# A helical minibinder for the transcriptional regulator YtcD

The binder covered a mostly helical surface of YtcD, an HTH-type transcriptional regulator from Pseudonocardiaceae. Leucines and a tryptophan formed a hydrophobic strip, with an asparagine and arginines at one end and a histidine and a glutamate at the other.

Target sequence, possibly a single domain: MTFLADCPTRTGLDLVSGTWTLVVMHALRDTAKRPRALREEIGGISAKSLNETLRRRERNRLVRHVKIAEAPPRVDYHLTELGRGLLLALDPLAAWVAEHESELPT

Starting binder, 74 residues: MSEEEEEAFEILLELALSFYKSVIQASKNGDESLVEEAYSILQKVAESFSKQTGNPESFSKAFEEMMEELRRNA

Predicted structure:
């Protein structure tokens, strides 16, 4: 059982690092989602912060978008295989931070 | 390392740097053992991720050089 798999809110590692990276990537781990769904699921994230996080992670090739031909058209985001690998590798770090959150400046 | 692996490495380093900086700051206020624990955890993360790359030794070496620089600048 991975810590990140069961973390529906911004993680301690995200808070310490000043980012929304892990919680956004975690929200994408099972299925592609559009930005509105991500905002609803994560809670507390602004549209600006979400768009910045998605844009940055797409530049890093951890996330990709797909245009879906619907009426109206929509854009979904998904993790890449590299993004999944990074998310799994970071799980012990995120767990450690959560255990020591009261001892770390945030 | 492939270009994709380098980009993922940069994110790992960004997170690791921010994390380690916070631990160093906290250790000056009391608990020096936090630095040792943090270093140990970061080594495990680097090892885990390096096994997913085509060039684990190059990745691990670059990561350790970065960590040493952080320790010197604390």
């Amino acid at each position: 059982m991975t810590f990140l798999a069961d973390c529906p809110t911004r993680t301690g590692l995200d808070l310490v690092s000043g980012t929304w990276t892990l919680v956004v990537m975690h929200a994408l781990r099972d299925t592609a989602k559009r930005p509105r769904a991500l905002r609803e699921e994560i809670g507390g994230i602004s549209a600006k912060s979400l768009n910045e996080t998605l844009r940055r992670r797409e530049r890093n090739r951890l996330v990709r978008h797909v245009k879906i031909a619907e009426a109206p058209p929509r854009v979904d985001y998904h993790l890449t295989e590299l993004g999944r690998g990074l998310l799994l590798a970071l799980d012990p770090l995120a767990a450690w931070v959560a255990e020591h959150e009261s001892e770390l400046p945030t | 390392m492939s270009e994709e692996e380098e980009e993922a490495f940069e994110i790992l380093l960004e997170l690791a740097l921010s994390f380690y900086k916070s631990v160093i700051q906290a250790s000056k206020n009391g608990d020096e053992s936090l630095v040792e624990e943090a270093y140990s955890i970061l080594q495990k993360v680097a090892e885990s991720f390096s096994k997913q790359t085509g060039n684990p030794e190059s990745f691990s070496k670059a990561f350790e050089e970065m960590m040493e620089e952080l320790r010197r600048n604390a």

Binder helices 1 and 2 lay against this surface. All structures were predicted, and every verdict on binding was computed from them rather than measured. Each round introduced mutations into the best design so far, called the parent.

## 1. Glu4 to Ala and Ile41 to Lys

Binder Glu4, in helix 1, rested against target Arg61, while Ile41, in helix 2, met target Leu93 and Trp96. With Ala and Lys in their places, the variant was predicted to bind less tightly than the parent and was dropped.

No reliable bound arrangement emerged. Burying a lysine charge among hydrophobic residues was a plausible cost, although shortening residue 4 could also have contributed.

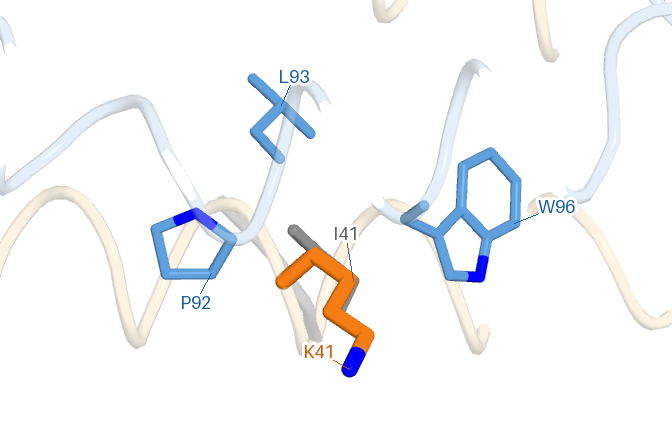
Binder Ile41 to Lys, with the old side chain gray, the new one orange, and target Pro92, Leu93 and Trp96 blue. These views use one predicted model apiece and draw its polar contacts as dashes; a bond that most other predictions lack is treated as absent in the text.

## 2. Glu37 to Phe and Ser48 to Leu

In binder helix 2, Glu37 hydrogen-bonded to target Trp96 and His100, and Ser48 touched target Ala89. Predicted binding after both mutations was far worse than that of the parent, which was retained.

The variant could not be placed on the target with confidence. Both replacements were bulkier and nonpolar, so either might have crowded the interface.

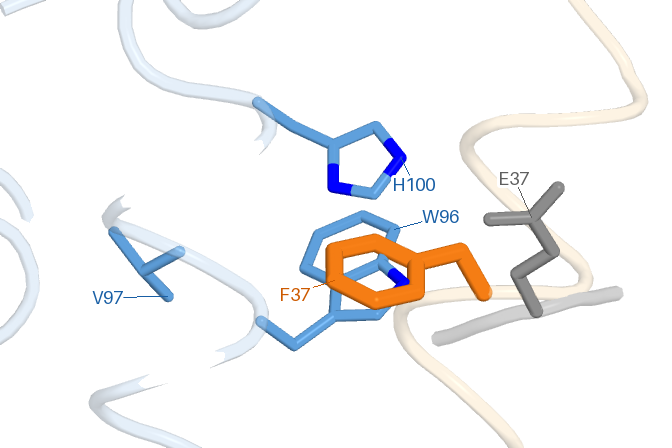
Binder Glu37 to Phe, superimposed on the parent's pose, with target Trp96, Val97 and His100.

## 3. Ile11 to Asn

Ile11, in binder helix 1, nestled among target Asn60, Leu62 and Leu86. After its mutation to Asn, the binder was expected to hold the target far more loosely than the parent did, and the change was discarded.

The modelled complex was too uncertain to inspect. Asparagine is not much smaller than isoleucine, but its amide needs hydrogen-bond partners, which the two leucine side chains could not offer. The site probably required a hydrophobic residue.

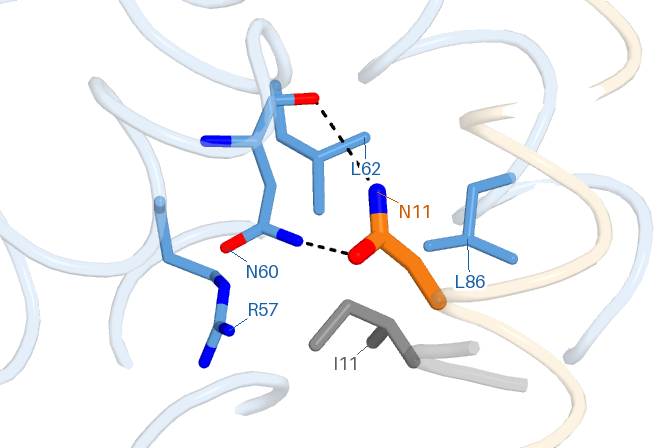
Binder Ile11 to Asn, with target Arg57, Asn60, Leu62 and Leu86.

## 4. Glu7 to Ser and Ile41 to Leu

Binder Glu7, in helix 1, touched target Asn60 and formed a salt bridge with Arg61; binder Ile41 lay on target Leu93 and Trp96. The double variant was predicted to bind more tightly and became the parent.

Ser7 kept the Asn60 contact without the salt bridge. Leu41 retained both partners and added target Pro92, while binder Ser22 reached target Val16. Leucine branches farther from the backbone than isoleucine and favors helices, so it may have fitted better, but its contribution was not isolated.

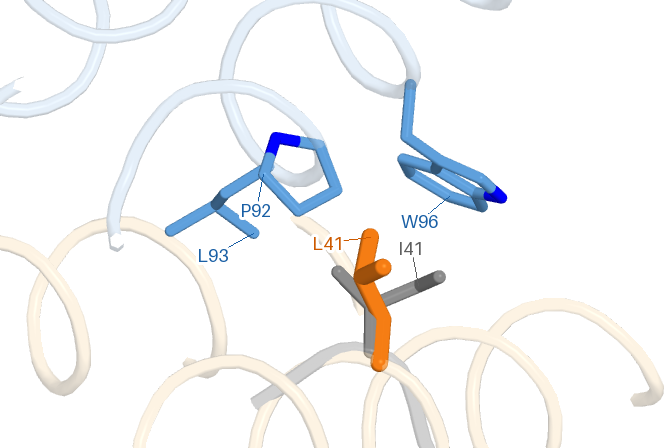
Binder Ile41 to Leu, with target Pro92, Leu93 and Trp96.

## 5. Ser22 to Ala

Ser22, in binder helix 1, sat against target Val16 and Pro105. Computed binding with Ala was better than that of the parent, and the mutation was carried forward.

Ala22 had the same neighbors, so new contacts did not explain the gain. Removing a hydroxyl from nonpolar surroundings may have lowered the cost of shedding water, and alanine may also have steadied the helix.

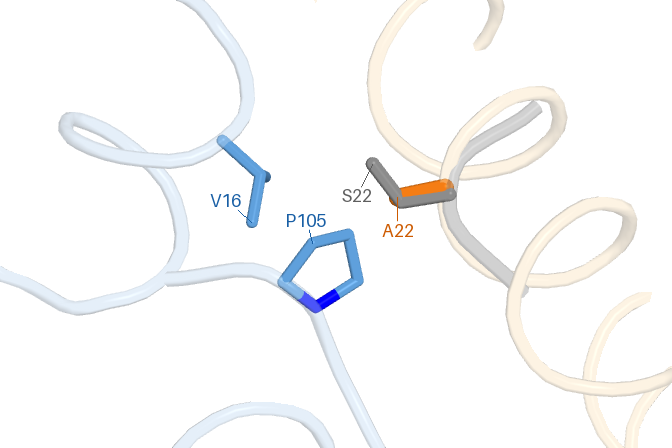
Binder Ser22 to Ala, with target Val16 and Pro105.

## 6. Ile11 to Leu and Leu15 to Ile

Binder Ile11 contacted target Asn60, Leu62 and Leu86; one helical turn along, Leu15 met target Leu90. After the exchange, the binder was predicted to hold the target more tightly, and both mutations entered the parent.

Leu11 now touched target Arg57 and Leu86, and Ile15 spanned target Leu13 and Leu90. Target Gly85 also regained a contact with binder Phe49 and a backbone hydrogen bond with binder Gln52. Since the two side chains are isomers, the benefit probably came from shape, at either position or both.

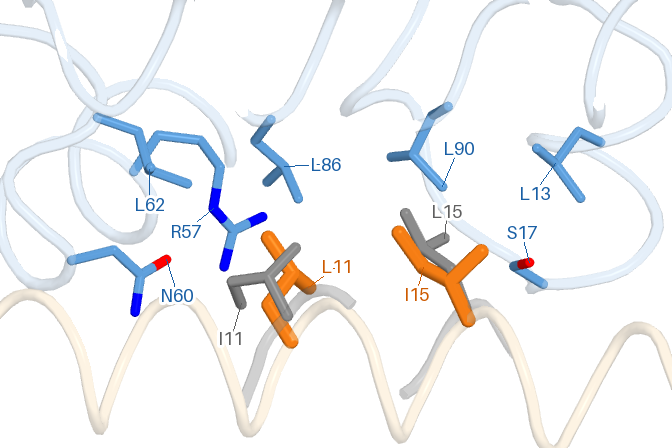
Binder Ile11 to Leu and Leu15 to Ile, with target Leu13, Arg57, Asn60, Leu62, Leu86 and Leu90.

## 7. Gln25 to Glu

Gln25, late in binder helix 1, leaned on target Pro105. Taken alone, the change to Glu gave a variant expected to bind about as tightly as the parent, which stayed in place.

Glu25 made no lasting contact with the target, suggesting that the original one had contributed little.

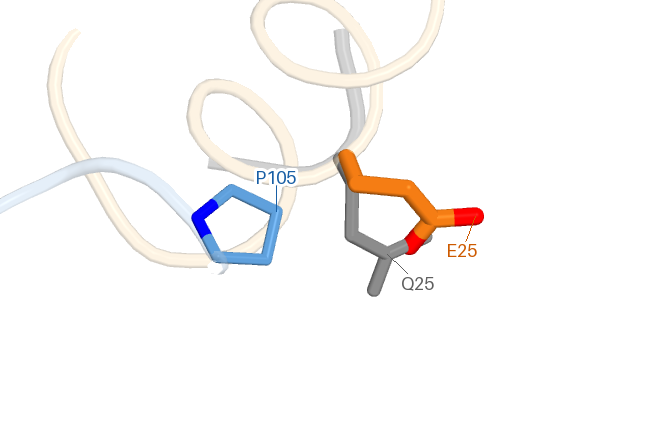
Binder Gln25 to Glu, with target Pro105.

## 8. Leu34 to Lys and Leu41 to Tyr

Both leucines of binder helix 2 touched target Trp96, and Leu41 also met target Pro92 and Leu93. Modelled binding after the two mutations was far worse than the parent's, and neither was kept.

Lys34 left Trp96 for target His100 and Glu103, forming a salt bridge with the latter. Tyr41 kept Pro92 and Trp96 but lost Leu93. The new ion pair apparently could not make up for disturbed hydrophobic packing, though the blame could not be divided between the sites.

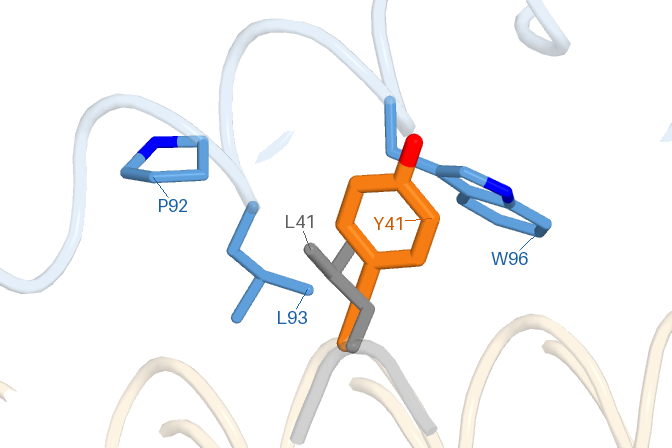
Binder Leu41 to Tyr, with target Pro92, Leu93 and Trp96.

## 9. Glu4 to Gln and Ser18 to Asp

In the parent's helix 1, Glu4 formed a salt bridge with target Arg61, and Ser18 touched target Ser17. After both mutations, the binder's predicted hold was about as tight as before, and the parent stood.

Gln4 still touched Arg61 without pairing charges, and Asp18 stayed on Ser17. The salt bridge seemed dispensable, unless the two changes had offset each other.

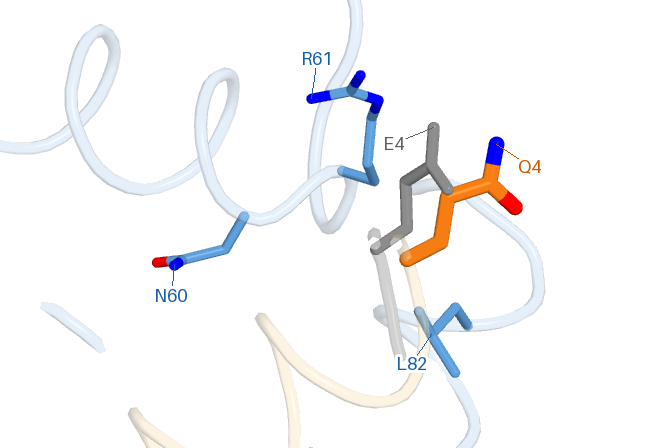
Binder Glu4 to Gln, with target Asn60, Arg61 and Leu82.

## 10. Leu12 to Ile and Ile15 to Leu

In binder helix 1, Leu12 lay against target Leu86, and Ile15 against target Leu13 and Leu90. This variant was predicted to bind less tightly than the parent and was set aside.

Ile12 preserved its contact, whereas Leu15 lost Leu13 and only grazed target Ser17, Thr19 and Leu90. Together with round 6, this suggested that isoleucine suited position 15 better, although both comparisons included a second mutation.

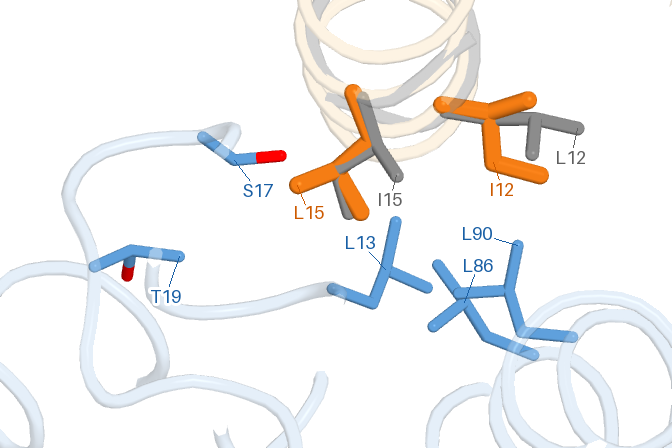
Binder Ile15 to Leu and Leu12 to Ile, with target Leu13, Ser17, Thr19, Leu86 and Leu90.

## 11. Leu34 to Phe

Leu34, early in binder helix 2, rested on target Trp96. With Phe there, computed binding was on par with that of the parent, which kept its leucine.

The ring reached target His100, Glu103 and Leu104 as well as Trp96, and binder Asp31 no longer lay near the like-charged Glu103. These seemingly favorable changes did not explain the level result: broader contact was no guarantee of a gain.

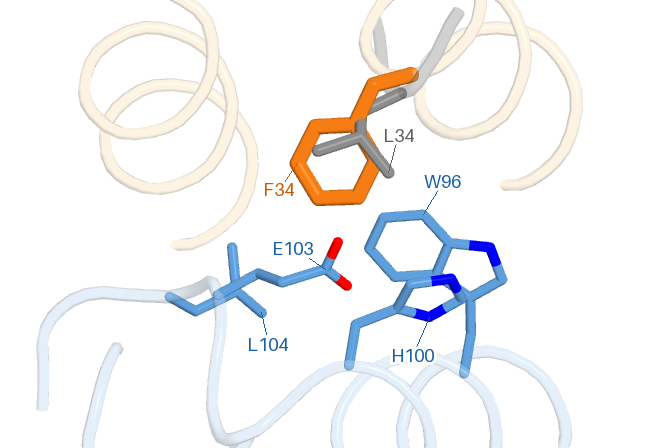
Binder Leu34 to Phe, with target Trp96, His100, Glu103 and Leu104.

## 12. Glu5 to Asp, Ser7 to Asp and Ala26 to Val

Along binder helix 1, Glu5 brushed target Leu82, Ser7 hydrogen-bonded to target Asn60, and Ala26 met target Leu104. After all three mutations, the binder was expected to hold on more loosely, so the parent remained.

Asp5 still only brushed Leu82, Asp7 engaged Asn60 through a backbone hydrogen bond, and Val26 added target Glu103. Binder Gln52 lost its hydrogen bond to target Gly85. Aspartate and valine are relatively poor helix formers, which offered one possible explanation without singling out a mutation.

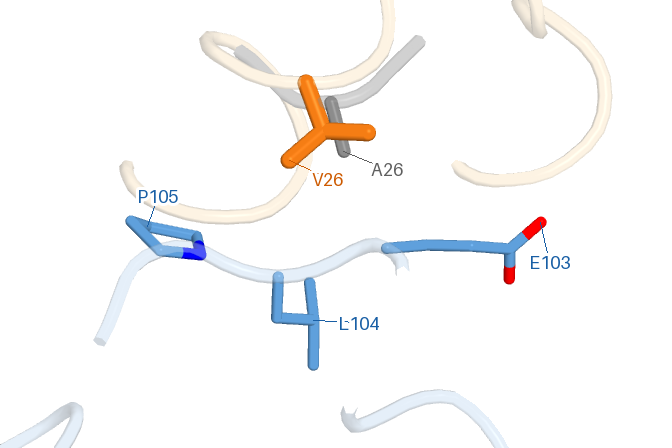
Binder Ala26 to Val, with target Glu103, Leu104 and Pro105.

## 13. Glu37 to Lys

Binder Glu37 lay against target Trp96 and hydrogen-bonded to it. On its own, reversing this charge gave a variant predicted to bind about as tightly as the parent, and it was not adopted.

Lys37 scarcely reached Trp96, so the hydrogen bond appeared inessential. The large predicted loss in round 2 therefore more likely arose from the added phenyl ring, from Leu48, or from both.

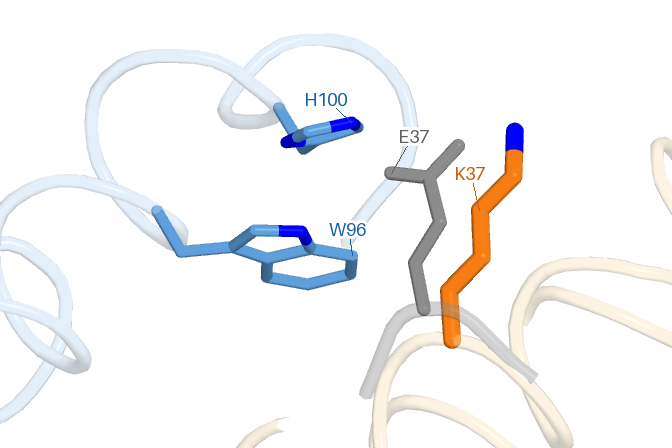
Binder Glu37 to Lys, with target Trp96 and His100.

## 14. Glu4 to Gln and Ile15 to Val

Binder Glu4 paired with target Arg61, and Ile15 bridged target Leu13 and Leu90. Predicted binding after these mutations was worse than that of the parent, which was kept.

Gln4 gave up the salt bridge, Val15 reached only Leu13, and binder Ser7 lost its hydrogen bond to target Asn60. Because Gln4 had been tolerated in round 9, the likelier cause was valine, one carbon too short to reach Leu90.

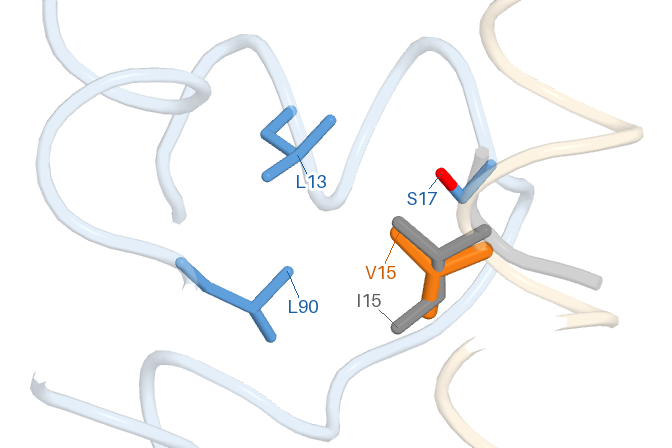
Binder Ile15 to Val, with target Leu13, Ser17 and Leu90.

## 15. Ser7 to Asn and Leu41 to Phe

Binder Ser7 hydrogen-bonded to target Asn60, while Leu41 fitted against target Pro92, Leu93 and Trp96. With Asn and Phe, the binder was predicted to hold the target far more loosely than the parent did, and both were rejected.

No trustworthy structure of the complex was obtained. The parallel with Tyr41 in round 8 suggested that an aromatic ring was too bulky here, although Asn7 could not be excluded.

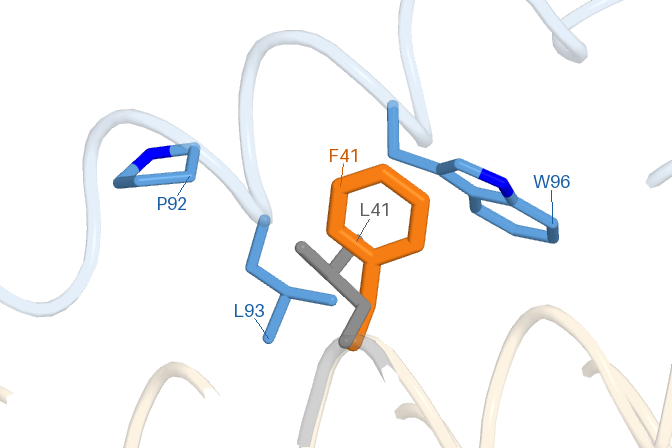
Binder Leu41 to Phe, with target Pro92, Leu93 and Trp96.

## 16. Ile24 to Val, Leu34 to Phe and Met66 to Glu

Binder Leu34 touched target Trp96, whereas Ile24 in helix 1 and Met66 in helix 3 had no persistent target partners. The triple variant was predicted to bind more tightly and became the parent.

Phe34 repeated its contacts from round 11, and neither Val24 nor Glu66 settled on the target. Binder Val45 gained target Leu90, and Asp31 was again clear of target Glu103, but binder Leu12 lost target Leu86 and Gln52 lost its hydrogen bond to target Gly85. Since Phe34 alone had been neutral, one or both of the other mutations presumably mattered, perhaps by adjusting the helical bundle. The contacts did not reveal how.

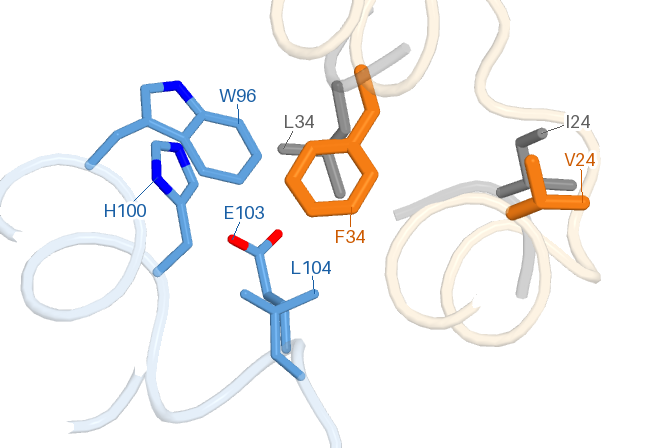
Binder Leu34 to Phe and Ile24 to Val, with target Trp96, His100, Glu103 and Leu104.

## 17. Glu4 to Asp

Binder Glu4 now touched target Leu82 as well as pairing with Arg61. Modelled binding with Asp was on par with that of the parent, so Glu was retained.

The shorter acid kept the salt bridge but lost Leu82. Binder Glu3 also paired with Arg61, while Ser7 lost its hydrogen bond to target Asn60. These small changes may have balanced out.

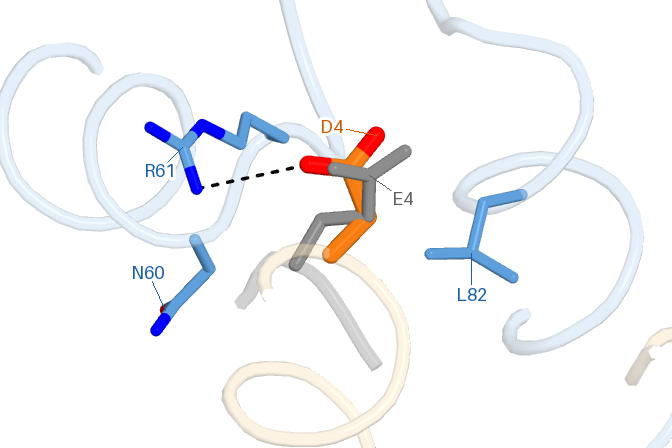
Binder Glu4 to Asp, with target Asn60, Arg61 and Leu82.

## What the target asked of a binder

The best design came from round 16 and was predicted to bind far better than the starting one. It carried Ser7, Leu11, Ile15, Ala22, Val24, Phe34, Leu41 and Glu66.

Final sequence: MSEEEESAFELLLEIALSFYKAVVQASKNGDESFVEEAYSLLQKVAESFSKQTGNPESFSKAFEEEMEELRRNA

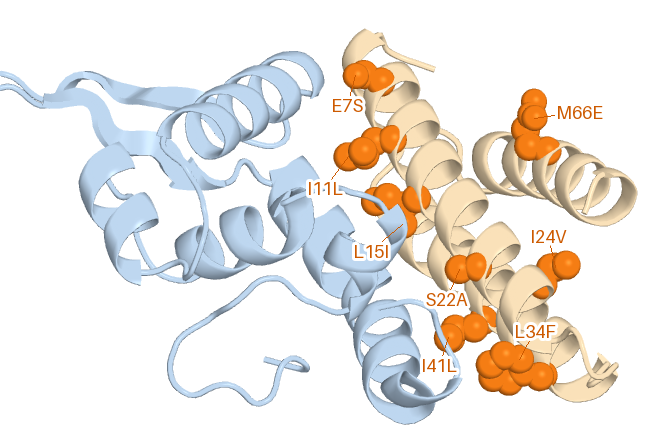
The final complex, with the target pale blue, the binder pale orange, and side chains that differ from the start as orange spheres.

The predictions favored closely fitted aliphatic side chains along the hydrophobic strip: a nonpolar residue at binder position 11, isoleucine at 15 to span target Leu13 and Leu90, alanine at 22 beside target Pro105, and leucine at 41 against target Pro92, Leu93 and Trp96. The preferences at 15 and 41 were inferred from paired mutations. Binder Phe19, Val23, Ala38, Leu42, Val45 and Phe49 completed this face but were never varied.

The margins were more forgiving. Binder position 34 accepted leucine or phenylalanine against target Trp96, and positions 4, 18, 25 and 37 tolerated the polar or charged replacements tried. Serine served at position 7, and salt bridges seemed to add little. The predictions argued most clearly against a polar residue at 11 and, less directly, against leucine or valine at 15, a charge or an aromatic ring at 41, and bulky hydrophobic residues together at 37 and 48.